# Review of an antibody Fv designed against a Devosia DUF306 protein

The binder covers a largely hydrophobic surface made of a helical stretch, the loop leading into it and part of a strand. This surface belongs to a DUF306 domain-containing protein from an unclassified Devosia, and the sequence shown may be one domain of that protein. All structures and binding outcomes here come from computational prediction, and none has been measured.

Target: MSLRSLPLVCLLAIATASPAFAGGSLLYGNWALEELRDGVVTPGVRTTLQVEPDGRASGSGGCNSFGGGVTINDNALQFTDIAWTEMACEPATMAQEASFFAVLAATVKFHAEPGVLVLIDSAGSKLATLRAL

Starting design: VH: DVQLQESGPSLVKPSQTLSLTCSVTGDSISRKYWSWIRKFPGNRLEYMGYVDYKGETYYNPSLKSRISITRDTSKNQYYLDLNSVTTEDTATYYCANHNFNYWGQGTLVTVSA VL: DIVLTQSPATLSVTPGNSVSLSCRASQSGGSAVHWYQQKSHESPRLLIKYNAWRMSGIPSRFSGSGSGTDFTLSINSVETEDFGMYFCQQMDGYLYTFGGGTKLEIK

This is the structural model for those sequences.
Amino acid sequence: MSLRSLPLVCLLAIATASPAFAGGSLLYGNWALEELRDGVVTPGVRTTLQVEPDGRASGSGGCNSFGGGVTINDNALQFTDIAWTEMACEPATMAQEASFFAVLAATVKFHAEPGVLVLIDSAGSKLATLRAL
Amino acid sequence: DVQLQESGPSLVKPSQTLSLTCSVTGDSISRKYWSWIRKFPGNRLEYMGYVDYKGETYYNPSLKSRISITRDTSKNQYYLDLNSVTTEDTATYYCANHNFNYWGQGTLVTVSA
Amino acid sequence: DIVLTQSPATLSVTPGNSVSLSCRASQSGGSAVHWYQQKSHESPRLLIKYNAWRMSGIPSRFSGSGSGTDFTLSINSVETEDFGMYFCQQMDGYLYTFGGGTKLEIK
């Protein structure tokens, strides 16, 4: 009669929730576009981005409002299912909007500081700089 | 849904004016840009110009002296007039909205003696 | 004035294989590019807007990429209904310009 008792300590490895987003709390808020790498920011044309903790993204490209989702993991950032209204405005406004919507499609990372949001492409290059509103 | 439909003659003689109508349903033309594009027999697309929400027009410089785009917001239509046509103006003509996500079916216009 | 150069002019492919279509702008700093498909006797169909946003109803085998002056339309596992002309387009000031097109045809 052989008793095999192995204390199976189920070490539940601490499934710490990933550290709250590095700069994640700084990401959430309302932002105004200040600078584009591949385009012109025209004075008087206001491009905005709102990022919410529940994974929604919305704003204005300059002429058209837009909305959709965003996935965030650490400093990784991907905009998803972005849709926009289909109004027409002045050419300079439409060009800034087009450049910004292309930035949203190309964004894979971000860097945030108080009052500053930088959107970054897959090569690590800055796509755009935004300021807190 | 937005629908666009080109209408006008299929045959125009050299030196005459080509006149086309784009009828728009499902959207108002009064706050948007409305374009004319043509495709030549060799599959080359050429952007011809547009009329904006104020009724102002912008034309491809290659056509500037010959092209006129106008609109009638009460009929929800806009128009293309191309003056002094030659056989090189033979093309399929399309109307499209400012986002180019809605196009007409296209109408082939042949310029021939 | 921006000139969009598409290459190759013709691309022959066996269905099931993947292809990439190139569009190059003559100068940087332009806005985004859009991609269109046109089959024989049909109007152009918008596939991709703003470099990489696939339009609703467009199959996921289509994708766009690029920035600056170099842009690419990729078609993974080409299907028989994909054969036809492909055009890129970019805003150039108050106007738009189209590339010369790439014909995708069965090998």
């Amino acid at each position: 009669m052989s008793l095999r008792s192995l204390p199976l300590v189920c070490l539940l490895a601490i499934a710490t929730a990933s550290p709250a987003f590095a700069g994640g709390s700084l990401l959430y808020g309302n932002w105004a576009l200040e600078e584009l790498r591949d385009g012109v920011v025209t004075p008087g044309v206001r491009t905005t981005l709102q990022v919410e903790p529940d994974g929604r993204a919305s704003g204005s490209g300059g002429c058209n409002s837009f909305g959709g989702g965003v996935t965030i993991n650490d400093n990784a950032l991907q905009f998803t299912d972005i849709a926009w209204t289909e109004m027409a405005c002045e050419p300079a406004t439409m060009a800034q909007e087009a450049s910004f919507f292309a930035v949203l499609a190309a964004t894979v990372k971000f860097h945030a500081e108080p009052g500053v949001l930088v959107l970054i492409d897959s090569a690590g290059s800055k796509l755009a700089t935004l300021r807190a509103l | 849904d937005v629908q666009l439909q080109e209408s006008g003659p299929s045959l125009v003689k050299p030196s005459q004016t080509l006149s086309l109508t784009c009828s728009v349903t499902g959207d108002s033309i009064s706050r948007k840009y409305w374009s004319w594009i043509r495709k030549f027999p060799g599959n080359r697309l050429e952007y011809m110009g547009y009329v904006d929400y104020k009724g102002e027009t912008y034309y491809n410089p290659s056509l500037k002296s010959r092209i006129s785009i106008t609109r009638d917001t009460s009929k929800n239509q806009y128009y293309l007039d191309l003056n002094s046509v030659t056989t090189e103006d033979t093309a399929t003509y399309y109307c499209a909205n400012h986002n180019f996500n809605y196009w007409g079916q296209g109408t082939l216009v042949t310029v021939s003696a | 004035d921006i000139v969009l150069t598409q290459s190759p002019a013709t691309l022959s492919v066996t269905p099931g294989n993947s292809v990439s279509l190139s569009c190059r702008a003559s100068q940087s700093g332009g806005s985004a590019v859009h991609w269109y498909q046109q089959k024989s006797h049909e109007s152009p169909r918008l596939l991709i807007k703003y470099n990489a946003w696939r339009m609703s109803g467009i199959p996921s085998r289509f994708s766009g990429s690029g920035s600056g002056t170099d842009f690419t339309l990729s078609i993974n596992s080409v299907e028989t209904e994909d054969f036809g002309m492909y055009f890129c387009q970019q805003m150039d000031g108050y106007l738009y310009t189209f590339g010369g097109g790439t014909k995708l045809e069965i090998k």

Numbering runs sequentially along each chain shown and follows no antibody scheme. Binder residues are marked heavy-chain or light-chain. At the start, the light chain lies against the target's helical face, while the heavy chain meets target E86 and A88 in the loop. Each variant is built on and compared with the working design, the best one so far.

Variant 1. Heavy-chain K32G removes a lysine that grazes target E86, and light-chain Y94R replaces a tyrosine resting on target P91. The pair is expected to reduce affinity sharply. No reliable binding mode emerges. Losing a ring against proline could matter, as could losing a positive charge near glutamate, but the effects cannot be separated.

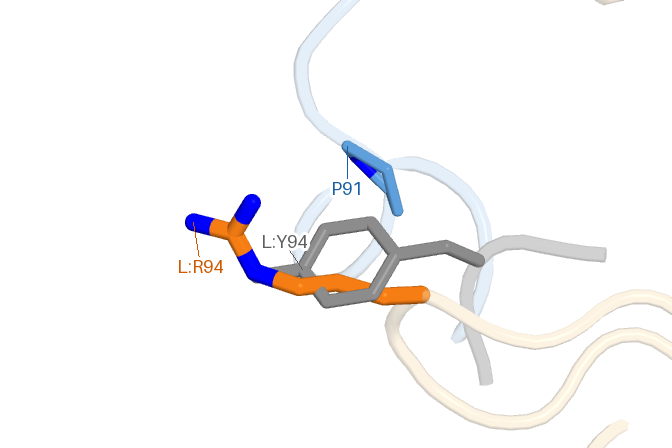
Light-chain Y94R is shown beside target P91, with the old side chain in gray, the new one in orange and the target in blue. Each close-up shows one of several predicted models, with close polar atoms joined by dashes; the text goes by what most predictions agree on, which may be fewer bonds.

Variant 2. Heavy-chain H98Q changes a histidine lying against target E86 and A88. Light-chain W53F changes a tryptophan that contacts target F79, I82, W84, L104 and A105 and hydrogen-bonds to the backbone of F101. A large reduction in affinity is expected. The complex is too uncertain to interpret, and either edit could be responsible.

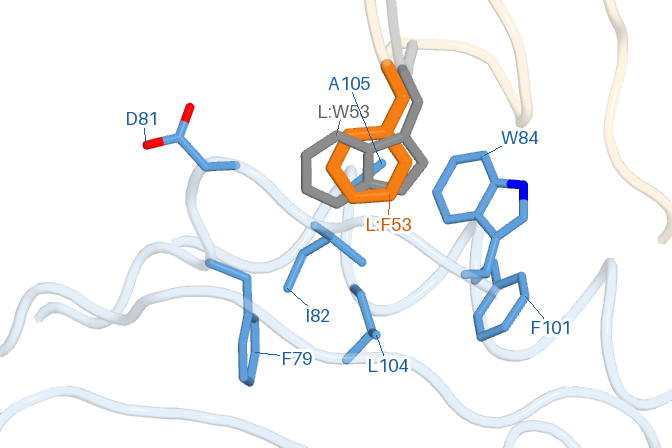
Light-chain W53F is shown among target F79, I82, W84, F101, L104 and A105.

Variant 3. Heavy-chain H98E alone replaces the histidine beside target E86 and A88. This edit is expected to reduce affinity greatly. Although no dependable pose results, the cost belongs to this one position. Repulsion from target E86 is plausible, and the loss of the histidine ring may also contribute.

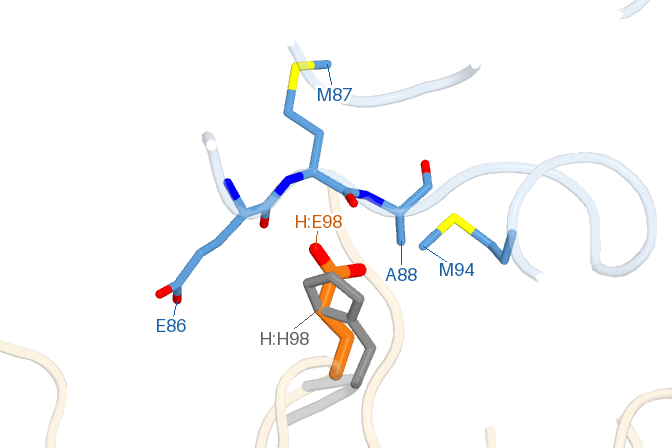
Heavy-chain H98E is overlaid on the earlier design's pose near target E86, M87, A88 and M94.

Variant 4. Light-chain Y50R replaces a tyrosine set against target W84, A98, F101 and A102, while light-chain G93Y enlarges a glycine at the edge of target P91. Affinity is expected to fall steeply, and the binder's placement becomes uncertain. Arginine may suit that nonpolar patch poorly, or the glycine's position may not tolerate a side chain.

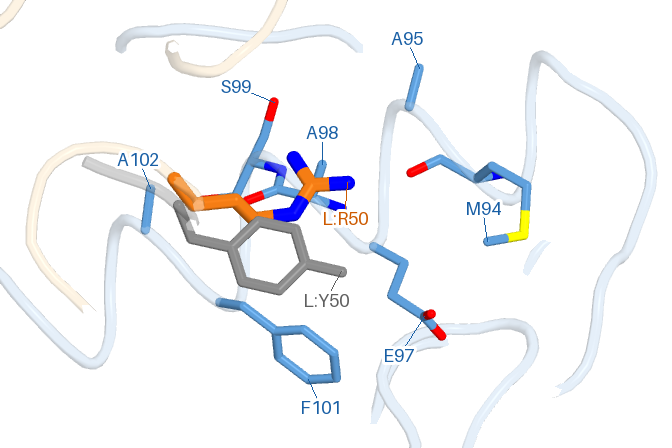
Light-chain Y50R is overlaid on the earlier design's pose near target A98, F101 and A102.

Variant 5. Heavy-chain Y50W enlarges a residue with no consistent target contact, and light-chain G29A adds a methyl group to one that brushes target G39. Together they are expected to reduce affinity. The tryptophan reaches target P91 and the backbone of light-chain G30 gains a hydrogen bond to target S99, while the alanine makes no lasting contact. These mostly added contacts do not explain the decline.

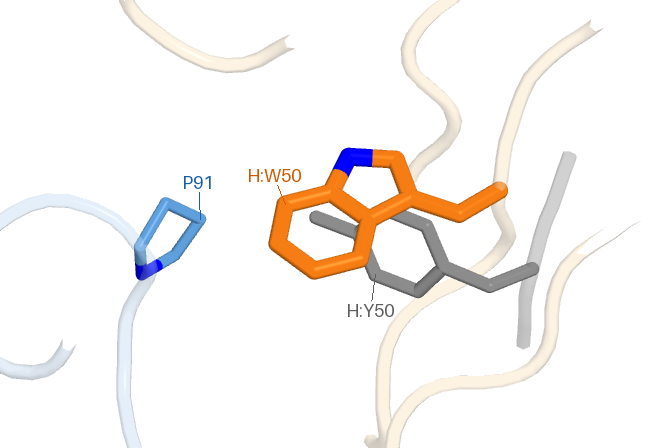
Heavy-chain Y50W is shown beside target P91.

Variant 6. Heavy-chain K54D reverses a charge that has no regular contact with the target, and heavy-chain N99G removes a side chain lying against target E86. The combination is expected to enhance affinity, so both edits enter the working design. The aspartate makes no stable contact, the glycine only skims E86, and heavy-chain Y33 now reaches target M87. A less crowded CDR-H3 may let the target loop settle closer, though the charge change could also contribute.

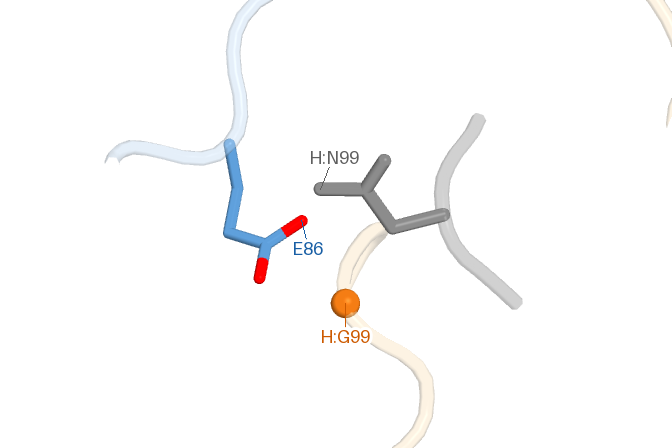
Heavy-chain N99G is shown beside target E86.

Variant 7. Heavy-chain Y33I replaces the ring on target M87 and A88, and light-chain M91K replaces a methionine on target M94 and A95. Reduced affinity is expected. The isoleucine keeps both loop contacts, but the lysine retains only M94, and light-chain W53 loses its hydrogen bond to target F101. A charge against this nonpolar surface is a plausible cause, although neither edit is tested alone.

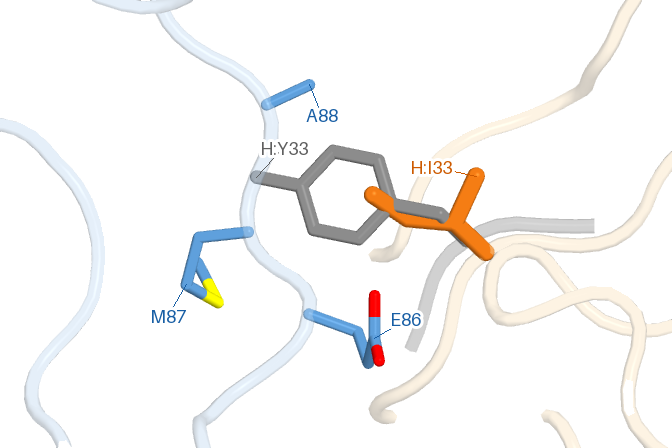
Heavy-chain Y33I is shown with target E86, M87 and A88.

Variant 8. Heavy-chain G99R and light-chain N51R put arginines at positions that lightly touch target E86 and A102, respectively. They are expected to reduce affinity substantially. The prediction yields no trustworthy arrangement and so offers no support for a salt bridge to E86. Either long, charged side chain may be hard to accommodate.

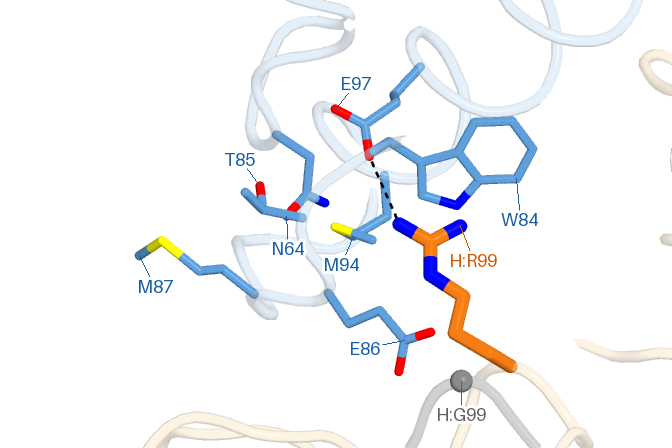
Heavy-chain G99R is shown near target W84, T85, E86, M87, M94 and E97.

Variant 9. Light-chain Y50H changes the ring against target W84, A98, F101 and A102, and light-chain G93D adds an acid at the margin of target P91. The expected result is a large loss of affinity, with no well-defined complex. Histidine offers less nonpolar surface than tyrosine, which may matter here. As in variant 4, however, the glycine changes too, so the cause remains open.

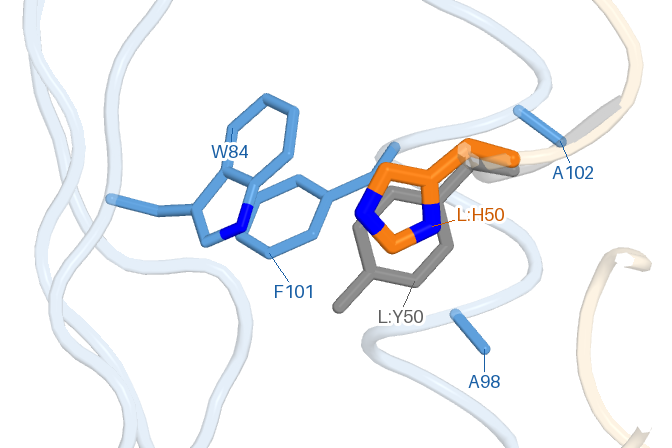
Light-chain Y50H is overlaid on the earlier design's pose with target W84, A98, F101 and A102.

Variant 10. Heavy-chain H98Y replaces a histidine now only lightly touching target E86 and A88. Light-chain W53L replaces the tryptophan that contacts target F79, I82, W84, L104 and A105 and bonds to the F101 backbone. These edits are expected to reduce affinity severely, and the docking is unreliable. Leucine may underfill the hydrophobic patch, but all three replacements of heavy-chain H98 accompany large losses, suggesting a need for histidine itself.

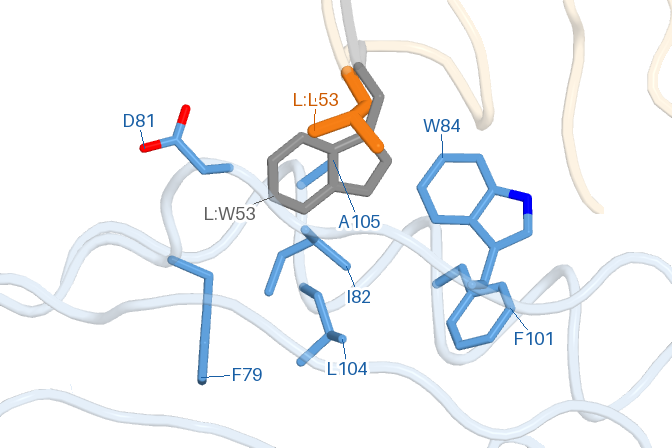
Light-chain W53L is shown among target F79, I82, W84, F101, L104 and A105.

Variant 11. Heavy-chain T57A trims a residue without a persistent target contact, while light-chain Y94N replaces the tyrosine now covering target E90 and P91. Affinity is expected to drop markedly. The alanine stays clear of the target, and the asparagine keeps only P91. Reduced coverage of the proline region may be the reason, but an indirect effect of the alanine is possible.

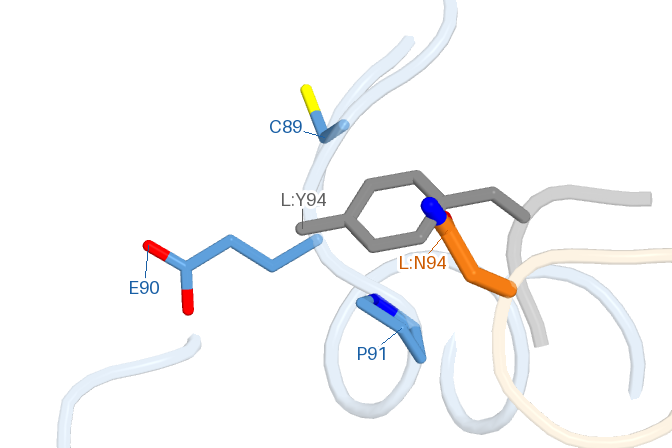
Light-chain Y94N is shown with target C89, E90 and P91.

Variant 12. Heavy-chain Y33V shrinks the residue on target M87 and A88, and light-chain S31G removes a side chain that grazes target A95 and S99. Enhanced affinity is expected, and both edits are carried forward. The valine lightly touches target E86 and A88, and the glycine only S99. Elsewhere, heavy-chain Y53 gains contact with target M87, and light-chain S67 with target D38. The smaller residues may let their neighbors approach, though neither edit can claim the gain alone.

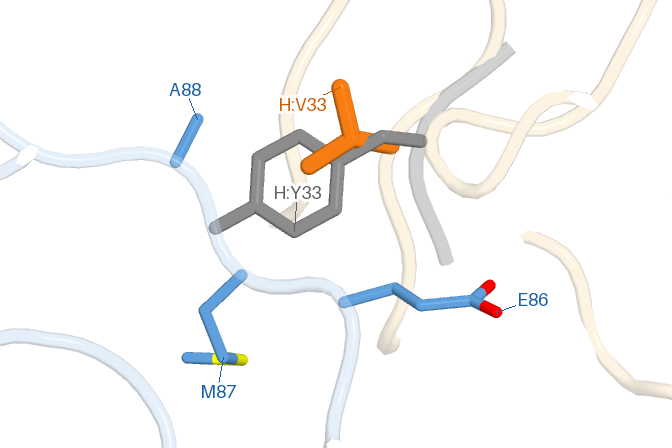
Heavy-chain Y33V is shown with target E86, M87 and A88.

Variant 13. Light-chain W53F, now by itself, replaces the tryptophan that lies against target F79, I82, W84, L104 and A105 and hydrogen-bonds to the F101 backbone. It is expected to enhance affinity and joins the working design. Phenylalanine gives up the bond but keeps all five packing partners. Light-chain A52 gains target A105 and heavy-chain V33 gains target M87, while light-chain S67 loses D38. The smaller ring probably fills the patch while allowing a closer fit. This points to heavy-chain H98Q as the problem in variant 2, although the background has since changed.

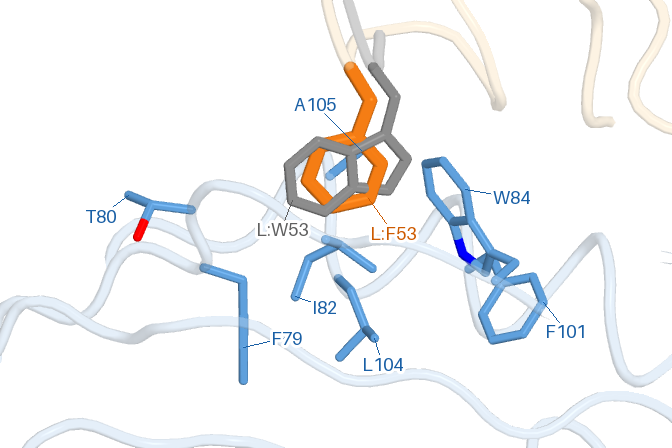
Light-chain W53F is shown among target F79, T80, I82, W84, F101, L104 and A105.

Variant 14. Light-chain M91Y replaces a methionine that now just brushes target M94 and A98. On its own, it is expected to reduce affinity greatly. The tyrosine contacts target P91, M94 and A95, but light-chain F53 loses target F79 and light-chain Y94 loses P91. The bulky ring appears to make its contacts by displacing the binder from others.

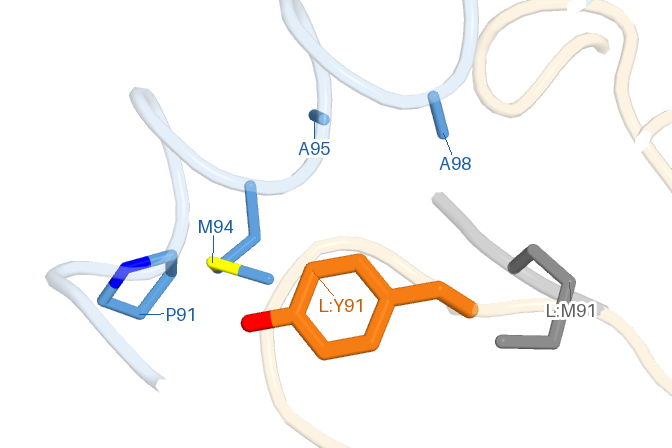
Light-chain M91Y is shown with target P91, M94, A95 and A98.

Variant 15. Light-chain F53L replaces the ring against target F79, I82, W84, L104 and A105, and light-chain Y94F removes the hydroxyl from the ring on target P91. A steep reduction in affinity is expected. The new phenylalanine spans target C89, E90 and P91, but leucine keeps only W84 and A105, and light-chain A52 loses A105. An underfilled patch is the likelier cause, consistent with variant 10, though the lost hydroxyl may also count.

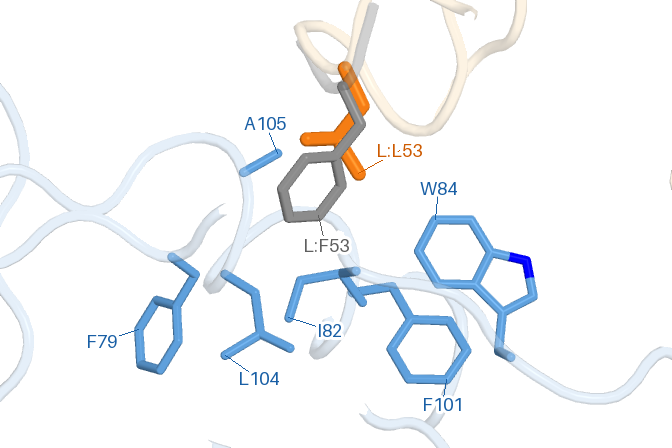
Light-chain F53L is shown among target F79, I82, W84, F101, L104 and A105.

The best design overall is variant 13, carrying heavy-chain Y33V, K54D and N99G and light-chain S31G and W53F. Its interface is predicted with confidence, and it is expected to have much higher affinity than the start.

Final design: VH: DVQLQESGPSLVKPSQTLSLTCSVTGDSISRKVWSWIRKFPGNRLEYMGYVDYDGETYYNPSLKSRISITRDTSKNQYYLDLNSVTTEDTATYYCANHGFNYWGQGTLVTVSA VL: DIVLTQSPATLSVTPGNSVSLSCRASQSGGGAVHWYQQKSHESPRLLIKYNAFRMSGIPSRFSGSGSGTDFTLSINSVETEDFGMYFCQQMDGYLYTFGGGTKLEIK

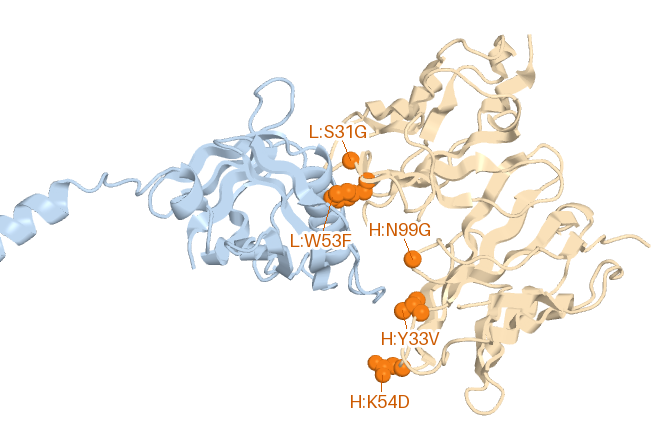
The whole final complex is shown with the target in pale blue, the binder in pale orange and side chains that differ from the start as orange spheres.

Against this target, the predictions favor aromatic rings on the hydrophobic face. Light-chain position 53 covers target F79, I82, W84, L104 and A105, where phenylalanine outperforms tryptophan without needing its hydrogen bond. Light-chain Y50 covers target W84, A98, F101 and A102, and light-chain Y94 rests on target P91. Both tyrosines look worth keeping, although they are only ever replaced alongside another edit.

Along the target loop, the predictions favor histidine at heavy-chain 98 beside E86, which also hydrogen-bonds to heavy-chain N97. Heavy-chain V33 and Y53 cover target M87, and the tyrosine bonds to the backbone of A88. Small residues at heavy-chain 33 and 99 and light-chain 31 accompany the gains, each as part of a pair.

The clearest things to avoid are glutamate at heavy-chain 98 and tyrosine in place of methionine at light-chain 91. Paired edits also argue against leucine at light-chain 53 and new charges against the nonpolar face. Overall, the predictions favor keeping the aromatic contacts seated over adding bulk to gain new ones.